Researcher: Here are the two chains. The target is N-acetylmuramoyl-L-alanine amidase from Alphaproteobacteria, possibly one domain of it.
Target sequence: MKFINKHKSLNYDKRCKRLSIKYIIIHYTAMRTDVEAINYLCNKNNQVSSHFLINRIGKIFNLVNVNYRAWHAGKSYWKKERDINSNSIGIEIDNSGYNLDFENYNSLQFKAFVKLLIFLKKKYKIKSHNILAHSDISPYRKIDPGEKFPWNKLSSKKIVTMPKLLGKKLSEKIEHHLNSLSFRSIEKKTLYMLEIIGYDVKQAKVGKKKFKTLIKAYQMHFRKSMVNGYLDNNTYEIIKGHFNQSLTI
The binder is a nanobody of 121 residues, numbered sequentially along the chain.
Starting binder: QVQLQESGGGLVQAGGSLRLSCAASGRTDYVFAMGWFRQAPGKEREFVAAIDVIFGSTNYADSVKGRFTISRDNAKNTVYLQMNSLKPEDTAVYYCAADQTLRLGKDPVYWGQGTQVTVSS

In silico complex, binder last:
């Protein structure tokens, strides 16, 4: 697979030797143009970068060698690890983002993204359930790539994993287990399950606003039809299915 | 983290029985499978039996099916291995193991210190 290599960032360092590449993290650029985004990611003074950028016509730029630690995740957490830059590959998608127009991801970007993900997953043995949103690893600080990112289309191509709802019998068995752990509220059960899935739930344990923020981040990835931050029964059942699925992989 | 404490090993005559126990302590809410491996002198560690924490599903090595039974006391976070019709080839150090998935893999995350089972002829 060939990339555009004419733009290289100096914003990188060595990956932590304890960690191996396990995740792909999806970002949007939050800028109007790929030129603006590339200049920003390659400017030494900004101290941010990513491994790849996909522009609006589907060109794939390699900005940092994957063997190095790009600076894309920021303050983050997933499954008890906080150095997500070291154990991941960062991909920026050229999109203006929520603070601007937040346009749809177009078909050229989707085609390029499919090709890039298949290549990276094969080369680095990255599992389909390890393709994450920036908002998954930083749910209180980041909202990219947002609900317009085509998670369901990627899942239908078996490139990423989306949760499957449990049948009534399995859902009830999961609920019995949660009750045996002495959780008394649906919120506490949800935070436990999200923690097992991989989320940093600490802020959401102590504040209703942070709880709403965490649920909204989850919905942007896993239930884009209802992104309001409220824990309705459908969101709860999706989280139960996700929890069960995370324990079988 | 999670600590696993085995008990119940010992010396027994062939055809006899033993019951091993393994108590889990610490962050046991992160444990979703528990079970047993064994290692005879000069041999590789091998899987014996496992039980998942949520559904109670059990799994056994072929060499012990019908003779060994794994069970769990949910309230005590303790698993038991009832070993019946013991044979000299069952002689090994038995290790409790636990994992963060519903199945024990080849390299479970948590291990006990082991307990010796010796089956004399």
């Amino acid at each position: 697979m060939k990339f555009i290599n004419k733009h290289k960032s100096l914003n990188y360092d060595k990956r932590c030797k304890r960690l191996s590449i396990k995740y792909i993290i999806i970002h949007y650029t939050a800028m109007r143009t790929d030129v603006e985004a590339i200049n920003y990611l390659c400017n030494k003074n900004n101290q941010v970068s990513s491994h790849f950028l996909i522009n609006r016509i589907g060109k794939i730029f390699n900005l940092v060698n994957v063997n190095y630690r790009a600076w894309h995740a920021g303050k983050s957490y997933w499954k008890k690890e906080r150095d997500i830059n070291s154990n991941s590959i960062g991909i920026e998608i050229d999109n203006s983002g929520y603070n601007l127009d937040f346009e749809n991801y177009n078909s050229l970007q989707f085609k390029a993204f499919v090709k890039l993900l298949i290549f990276l997953k094969k080369k680095y043995k990255i599992k389909s359930h390890n393709i994450l949103a920036h908002s998954d690893i930083s749910p209180y600080r980041k909202i990219d790539p947002g609900e317009k990112f085509p998670w369901n289309k990627l899942s239908s191509k078996k490139i990423v994993t989306m949760p499957k709802l449990l049948g009534k019998k399995l859902s009830e068995k999961i609920e019995h287990h949660l009750n045996s752990l002495s959780f008394r509220s649906i919120e506490k059960k949800t935070l436990y399950m999200l923690e097992i899935i991989g989320y940093d739930v600490k802020q959401a344990k102590v504040g209703k606003k942070k709880f709403k923020t965490l649920i909204k981040a989850y919905q942007m990835h896993f239930r884009k039809s209802m992104v309001n931050g409220y824990l309705d029964n459908n969101t709860y059942e999706i989280i139960k299915g996700h929890f069960n699925q995370s324990l079988t992989i | 983290q999670v600590q696993l404490q085995e008990s119940g090993g010992g010396l027994v005559q062939a055809g006899g029985s033993l019951r091993l126990s393994c108590a889990a302590s610490g962050r046991t809410d992160y444990v979703f499978a528990m079970g047993w491996f064994r290692q005879a002198p000069g041999k590789e560690r091998e899987f014996v039996a496992a039980i998942d924490v949520i559904f109670g599903s059990t799994n056994y090595a072929d060499s012990v099916k019908g003779r060994f039974t794994i069970s769990r006391d949910n309230a005590k976070n303790t698993v038991y291995l009832q070993m019946n019709s013991l044979k000299p080839e069952d002689t090994a150090v038995y290790y409790c193991a636990a994992d963060q998935t519903l199945r024990l893999g080849k390299d479970p995350v948590y291990w006990g210190q082991g307990t010796q089972v010796t089956v004399s002829s």
Where does it sit?

Modeller: On a mostly helical face of the target: Leu170 to Leu181, Tyr192 to Ile196 and Phe243 to Thr248, with Lys79 and Lys80 on a nearby loop. In the binder's CDR1, the backbone of Asp29 hydrogen-bonds to target Tyr192, Tyr30 hydrogen-bonds to Glu195, and Phe32 rests against Ile196, Phe243 and Leu247. In CDR2, Ile54 meets Ile174, His177 and Phe243, while Phe55 covers Leu170, Lys173 and Ile174. In CDR3, Thr101 and Leu102 both touch Leu247, and Leu102 also bonds to it backbone to backbone. All of this is computed: the structures are models, and each verdict on binding is a prediction from a modelled interface, not a measurement.

Researcher: Start with CDR1. Is the D29W + F32L mutant predicted to bind the target more strongly?

Modeller: No, it is predicted to bind far more weakly, so the baseline stays. The model no longer places this mutant reliably, so its new contacts can't be read. Phe32 had filled a nonpolar spot between Ile196, Phe243 and Leu247; leucine is smaller and has no ring, which may leave that spot underfilled. The two mutations can't be separated.

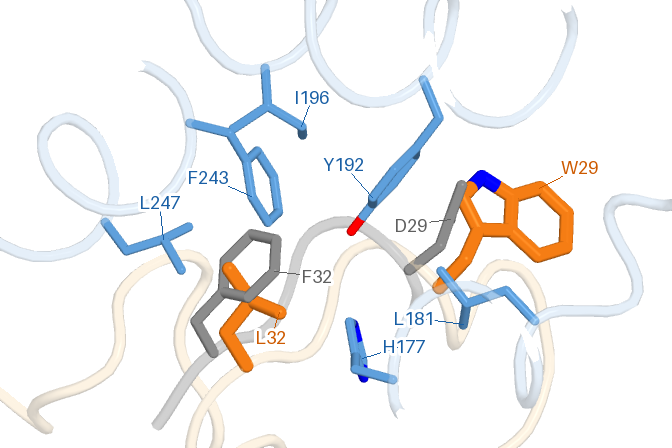
D29W and F32L near target Tyr192, Ile196, Phe243 and Leu247, with the old side chains gray, the new ones orange and the target's residues blue. The close-ups each come from a single predicted structure, whose polar contacts are dashed; the text follows the consensus of the predictions, so the two can differ.

Researcher: How would you characterise the impact of D29V + I54T + F55S, across CDR1 and CDR2, on the bound state?

Modeller: It is predicted to be strongly destabilised, and the baseline stays. Again there is no dependable pose. Ile54 and Phe55 had covered Ile174 together, with His177, Phe243, Leu170 and Lys173 around them. Threonine and serine are smaller and more polar, so the likely cost is lost nonpolar contact, though D29V may contribute.

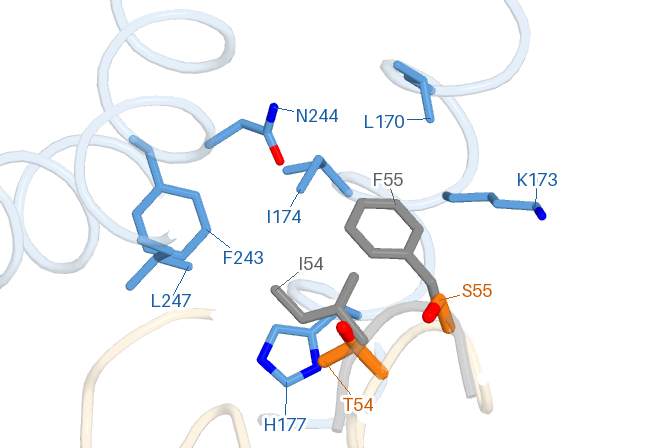
I54T and F55S laid onto the earlier design's pose, near target Leu170, Ile174, His177 and Phe243.

Researcher: Would R27L + F55M + T101M, one mutation in each CDR, make the binder better?

Modeller: Probably not; it looks far worse, and the baseline stays. The binding pose is lost here too. Arg27 had only grazed Glu195, Thr101 had touched Leu247, and Phe55 had lain over Leu170, Lys173 and Ile174. Methionine at 55 stays nonpolar but gives up the aromatic ring, which may matter. The old contacts alone don't explain so large a drop.

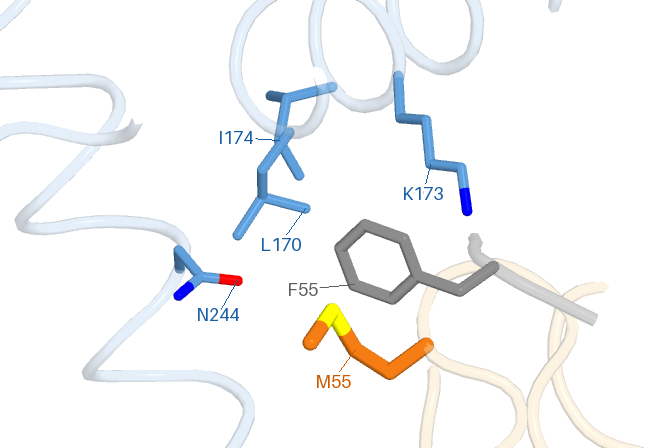
F55M beside target Leu170, Lys173, Ile174 and Asn244.

Researcher: Is the Y30M + F32S + F55Y mutant predicted to bind more strongly?

Modeller: No, much more weakly by prediction, and the baseline is unchanged. No trustworthy pose comes back. Methionine can't replace Tyr30's side-chain hydrogen bond to Glu195, and serine is a small, polar stand-in for Phe32 among nonpolar neighbours. Those two losses may be enough, so this mutant says little about tyrosine at 55.

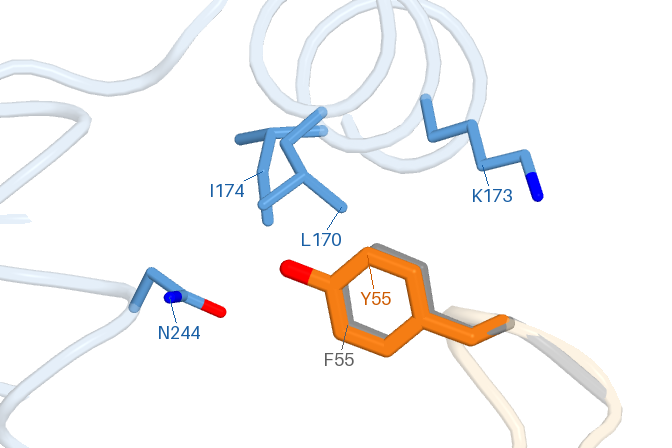
F55Y laid onto the earlier design's pose, near target Leu170, Lys173, Ile174 and Asn244.

Researcher: What does A33S + Q100R + L104I, one mutation in CDR1 and two in CDR3, do to the bound state?

Modeller: It is predicted to be essentially unaltered, so the baseline is kept as it was. Residues 33 and 104 have no steady contact with the target before or after. Gln100 had only brushed Lys80 and Leu247; Arg100 brings a positive charge near the positive Lys80. That pairing should be mildly unfavourable, yet no net penalty shows.

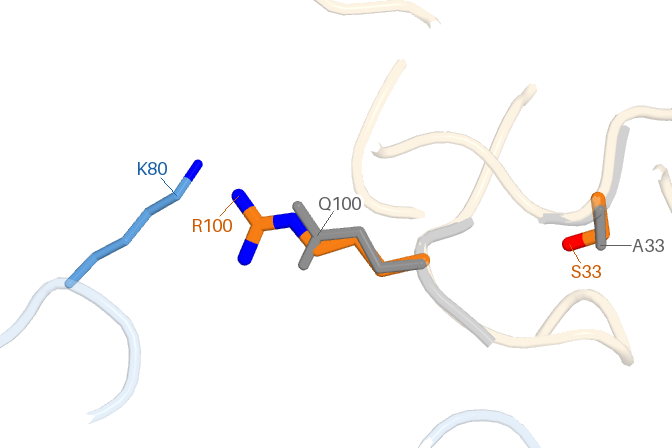
Q100R near target Lys80, with A33S also shown.

Researcher: Would D52N + T101K + L102F, in CDR2 and CDR3, make the binder better?

Modeller: Probably, yes; it is predicted to be better, and all three mutations enter the baseline. Phe102 keeps the backbone bond to Leu247 and now also reaches Asn244 and Thr248. Lys101 still touches Leu247 and adds a side-chain hydrogen bond to the backbone of Ser246, despite lying near the like-charged Lys79. The larger aromatic side chain and the new bond plausibly help, but their shares are unknown. Residue 52 has no steady contact either way.

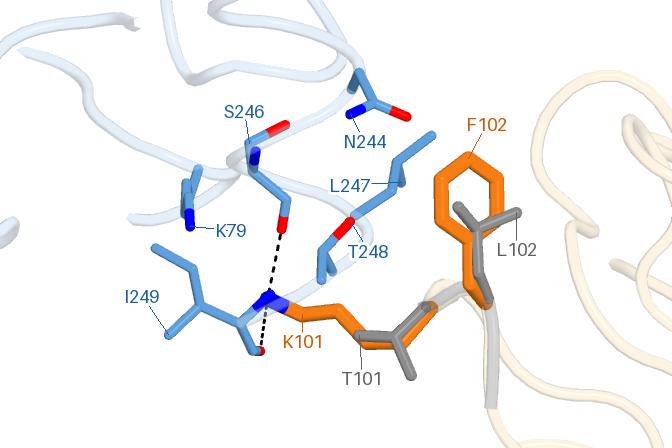
T101K and L102F near target Lys79, Asn244, Ser246, Leu247 and Thr248.

Researcher: Is the I54S + Q100L mutant, in CDR2 and CDR3, predicted to bind more strongly?

Modeller: No, far more weakly, as modelled, and the baseline holds. The pose is no longer dependable. Ile54 had met Ile174, His177 and Phe243, and serine is too small and polar to replace that nonpolar contact, a likely reason for the fall. Gln100 had made only slight contact, so less can be inferred about Q100L.

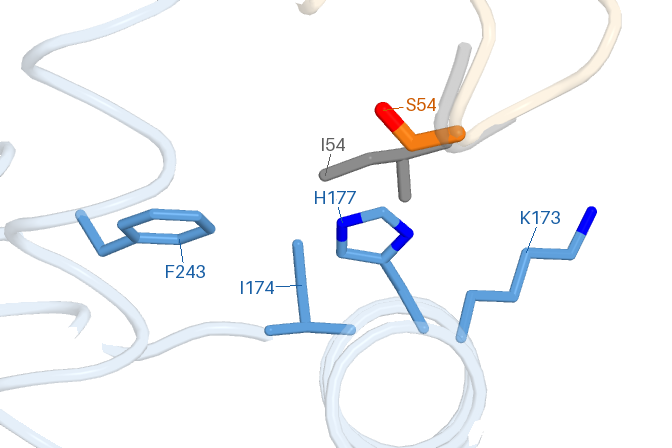
I54S laid onto the earlier design's pose, near target Ile174, His177 and Phe243.

Researcher: How would Y30R + F102R, in CDR1 and CDR3, affect the bound state?

Modeller: It is predicted to be strongly destabilised, so neither mutation is kept. Arg30 does form a salt bridge with Glu195, but it also sits near Lys80. Arg102 gains a hydrogen bond to Asn244 and keeps Leu247 and Thr248, while Lys101 loses its contacts with Ser246 and Leu247. Adding two positive charges beside a lysine-bearing site is a plausible cost that the salt bridge doesn't repay.

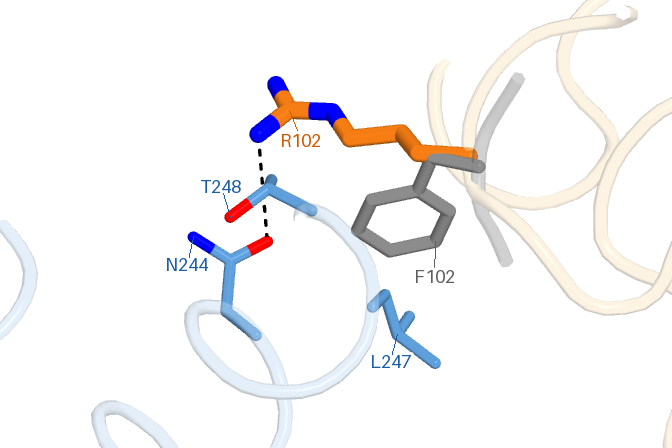
F102R near target Asn244, Leu247 and Thr248.

Researcher: Would D29S + F55Y, in CDR1 and CDR2, make the binder better?

Modeller: Probably, yes; the prediction is better, and both mutations join the baseline. Ser29 keeps what Asp29 had: contact with Leu181 and a backbone hydrogen bond to Tyr192. Tyr55 stays against Leu170 and Lys173, gives up Ile174 and gains a hydrogen bond to Asn244. That added polar contact from a side chain that is still aromatic may explain the gain, though D29S isn't tested alone.

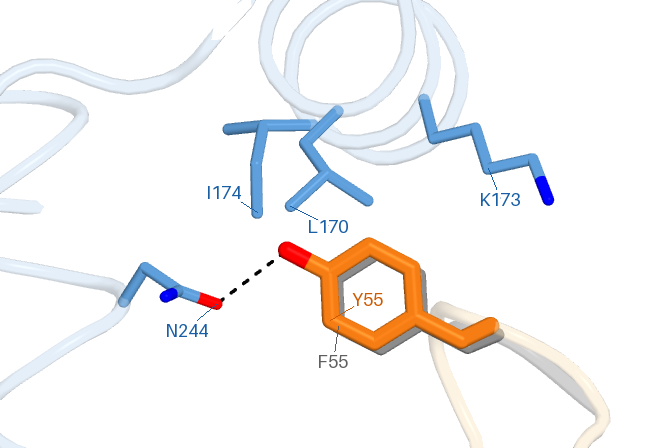
F55Y near target Leu170, Lys173, Ile174 and Asn244.

Researcher: Is the S29L + F32Y + F102S mutant, in CDR1 and CDR3, predicted to bind more strongly?

Modeller: No, far more weakly by prediction, and the baseline stays. Leu29 holds the same contacts as Ser29. Tyr32 gains a hydrogen bond to Tyr192 but loses Ile196. Ser102 adds a side-chain hydrogen bond to the backbone of Leu247, yet loses Asn244 and Thr248, and Tyr30 no longer touches Glu195 as closely. Lost nonpolar and aromatic contact probably outweighs the new hydrogen bonds.

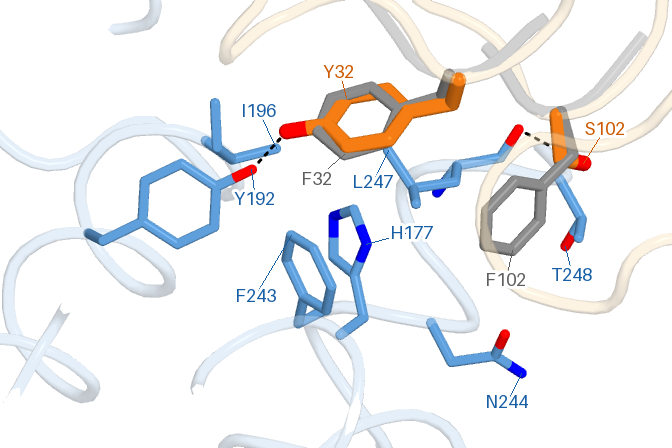
F32Y and F102S near target Tyr192, Ile196, Phe243, Asn244 and Leu247.

Researcher: How would you characterise the impact of Y30L + Y55L + F102L, with leucine in all three CDRs?

Modeller: The bound state is predicted to be strongly destabilised; the baseline is untouched. Leu30 loses the hydrogen bond to Glu195 and keeps only faint contact with Ile196. Leu55 loses Leu170 and the bond to Asn244, and Leu102 keeps Leu247 alone. Leucine is nonpolar but has neither an aromatic ring nor a hydroxyl, which fits these losses.

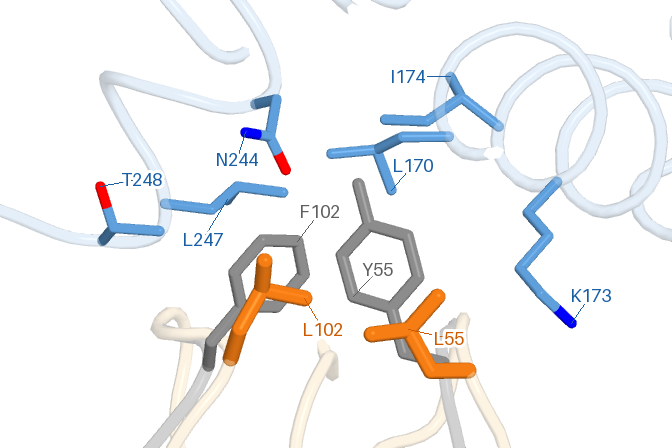
Y55L and F102L near target Leu170, Lys173, Asn244, Leu247 and Thr248.

Researcher: Would D99N + Q100R + G105R, all in CDR3, make the binder better?

Modeller: Probably, yes; it is predicted to be better, and all three mutations are carried forward. The contacts don't really explain why. Residues 99 and 105 have no steady contact with the target, and Arg100 lies near the like-charged Lys80. Elsewhere, Tyr55 regains Ile174 while Phe102 loses Asn244.

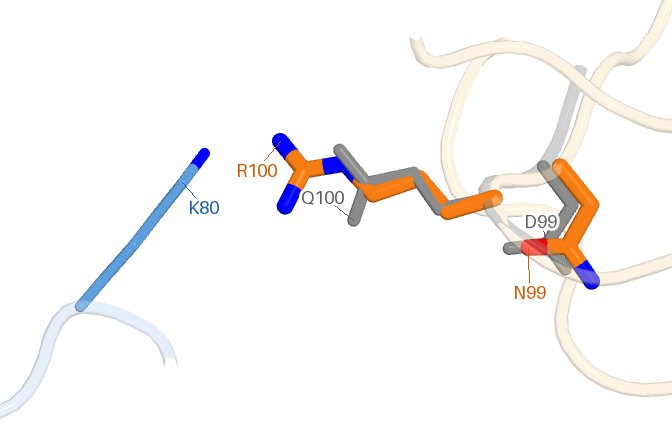
Q100R near target Lys80, with D99N also shown.

Researcher: Is the Y30V + I54W + K101T mutant, again spanning all three CDRs, predicted to bind more strongly?

Modeller: No, far more weakly as computed, and the baseline stays. Trp54 actually gains contacts, with Leu178, Leu181 and Tyr192, plus a hydrogen bond to His177. But Val30 loses Glu195, and Thr101 loses the bond to Ser246 and most of its contact with Leu247. Arg27 picks up a salt bridge with Glu195, apparently too little to compensate. More contact at one position need not mean a better binder.

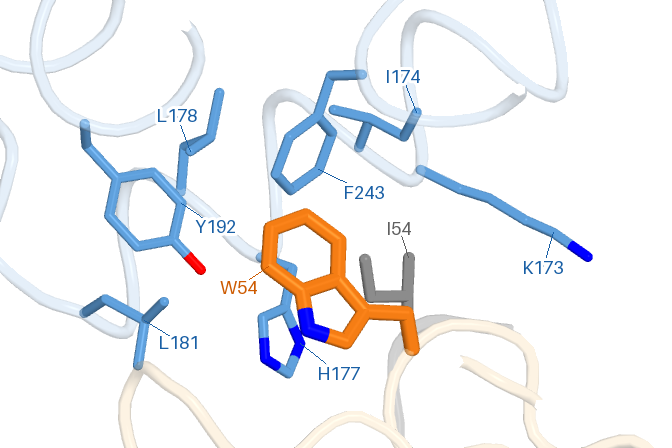
I54W near target Ile174, His177, Leu178, Leu181, Tyr192 and Phe243.

Researcher: What would Y30F + F102L, in CDR1 and CDR3, do to the bound state?

Modeller: It is predicted to be destabilised, plainly though not drastically, so the baseline remains. Phe30 still touches Glu195 and Ile196 but, without a hydroxyl, loses the hydrogen bond to Glu195. Leu102 keeps Leu247 and loses Thr248. Arg27 again forms a salt bridge with Glu195. The lost hydrogen bond and ring are plausible causes, not separable here.

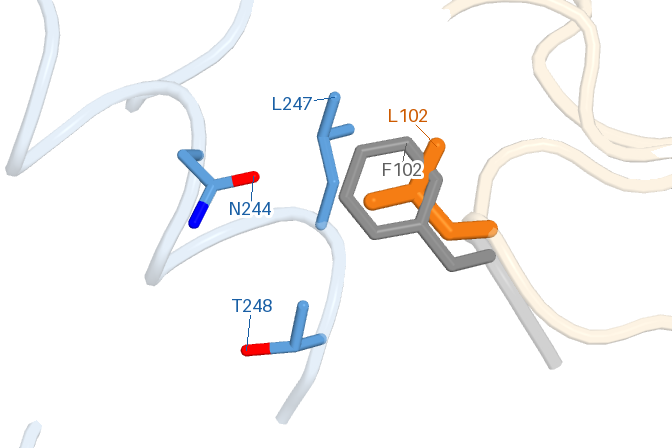
F102L near target Asn244, Leu247 and Thr248.

Researcher: Would Y30P + I54H + Y55I, in CDR1 and CDR2, make the binder better?

Modeller: Probably not; it looks far worse, and the baseline stays. The model can't settle on a pose. Proline and isoleucine can't supply the side-chain hydrogen bonds that Tyr30 made to Glu195 and Tyr55 to Asn244, and histidine is more polar than the Ile54 it replaces. Any of these could contribute.

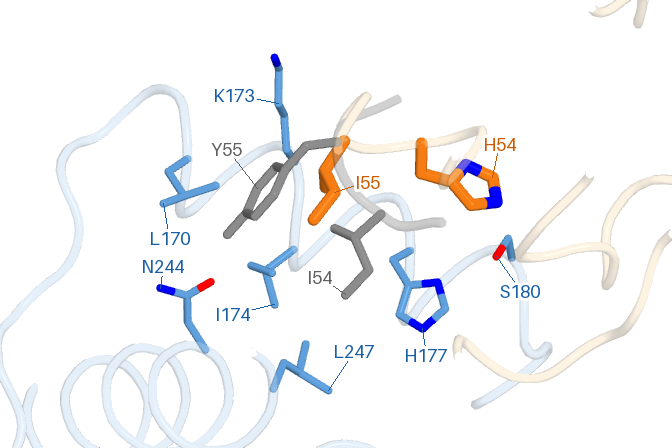
I54H and Y55I near target Leu170, Ile174, His177 and Asn244.

Researcher: Is the Y55F + K101R + F102L mutant, in CDR2 and CDR3, predicted to bind more strongly?

Modeller: No, far more weakly by prediction, and none of it is kept. Phe55 holds Leu170, Lys173 and Ile174 but loses the hydrogen bond to Asn244. Arg101 keeps the positive charge yet swaps Ser246 and Leu247 for Ile249, bonding to its backbone. Leu102 loses Thr248. The missing Asn244 bond is one likely cost among several.

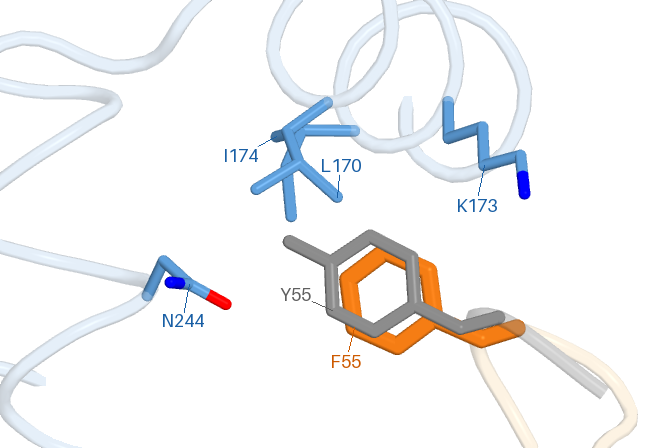
Y55F near target Leu170, Lys173, Ile174 and Asn244.

Researcher: So which design stands as the overall best?

Modeller: The baseline set by D99N + Q100R + G105R. Relative to the start it carries D29S, D52N, F55Y, D99N, Q100R, T101K, L102F and G105R, and it is predicted to bind far better.
Final binder: QVQLQESGGGLVQAGGSLRLSCAASGRTSYVFAMGWFRQAPGKEREFVAAINVIYGSTNYADSVKGRFTISRDNAKNTVYLQMNSLKPEDTAVYYCAANRKFRLRKDPVYWGQGTQVTVSS

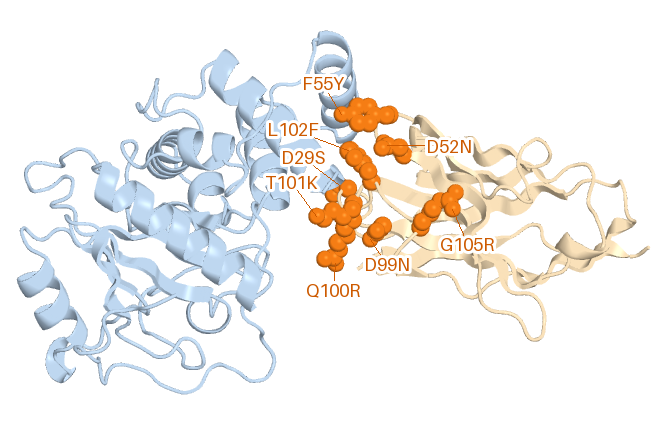
The whole final complex, target pale blue and binder pale orange, with the side chains that differ from the start as orange spheres.

Researcher: What does this target want from a binder?

Modeller: The predictions favor aromatic side chains with a hydroxyl at 30 and 55: Tyr30 for Glu195 and Ile196, Tyr55 for Leu170, Lys173, Ile174 and Asn244. They favor nonpolar Phe32 and Ile54 against Ile196, Ile174, Phe243 and Leu247; every replacement tried at either position sits in a mutant that fares far worse. At 102, phenylalanine looks better than leucine, serine or arginine, and at 101 lysine suits the Ser246 backbone and Leu247. Position 29 works mainly through its backbone, so serine serves as well as aspartate there.

Avoid small or polar side chains at 32 and 54, loss of the hydroxyl at 30 or 55, and extra positive charge at 30 or 102. Arg100 is tolerated near Lys80, but that is no general licence for positive charge. Since every mutant combines mutations, these are leanings rather than isolated effects, and whether any of these designs really binds remains unknown.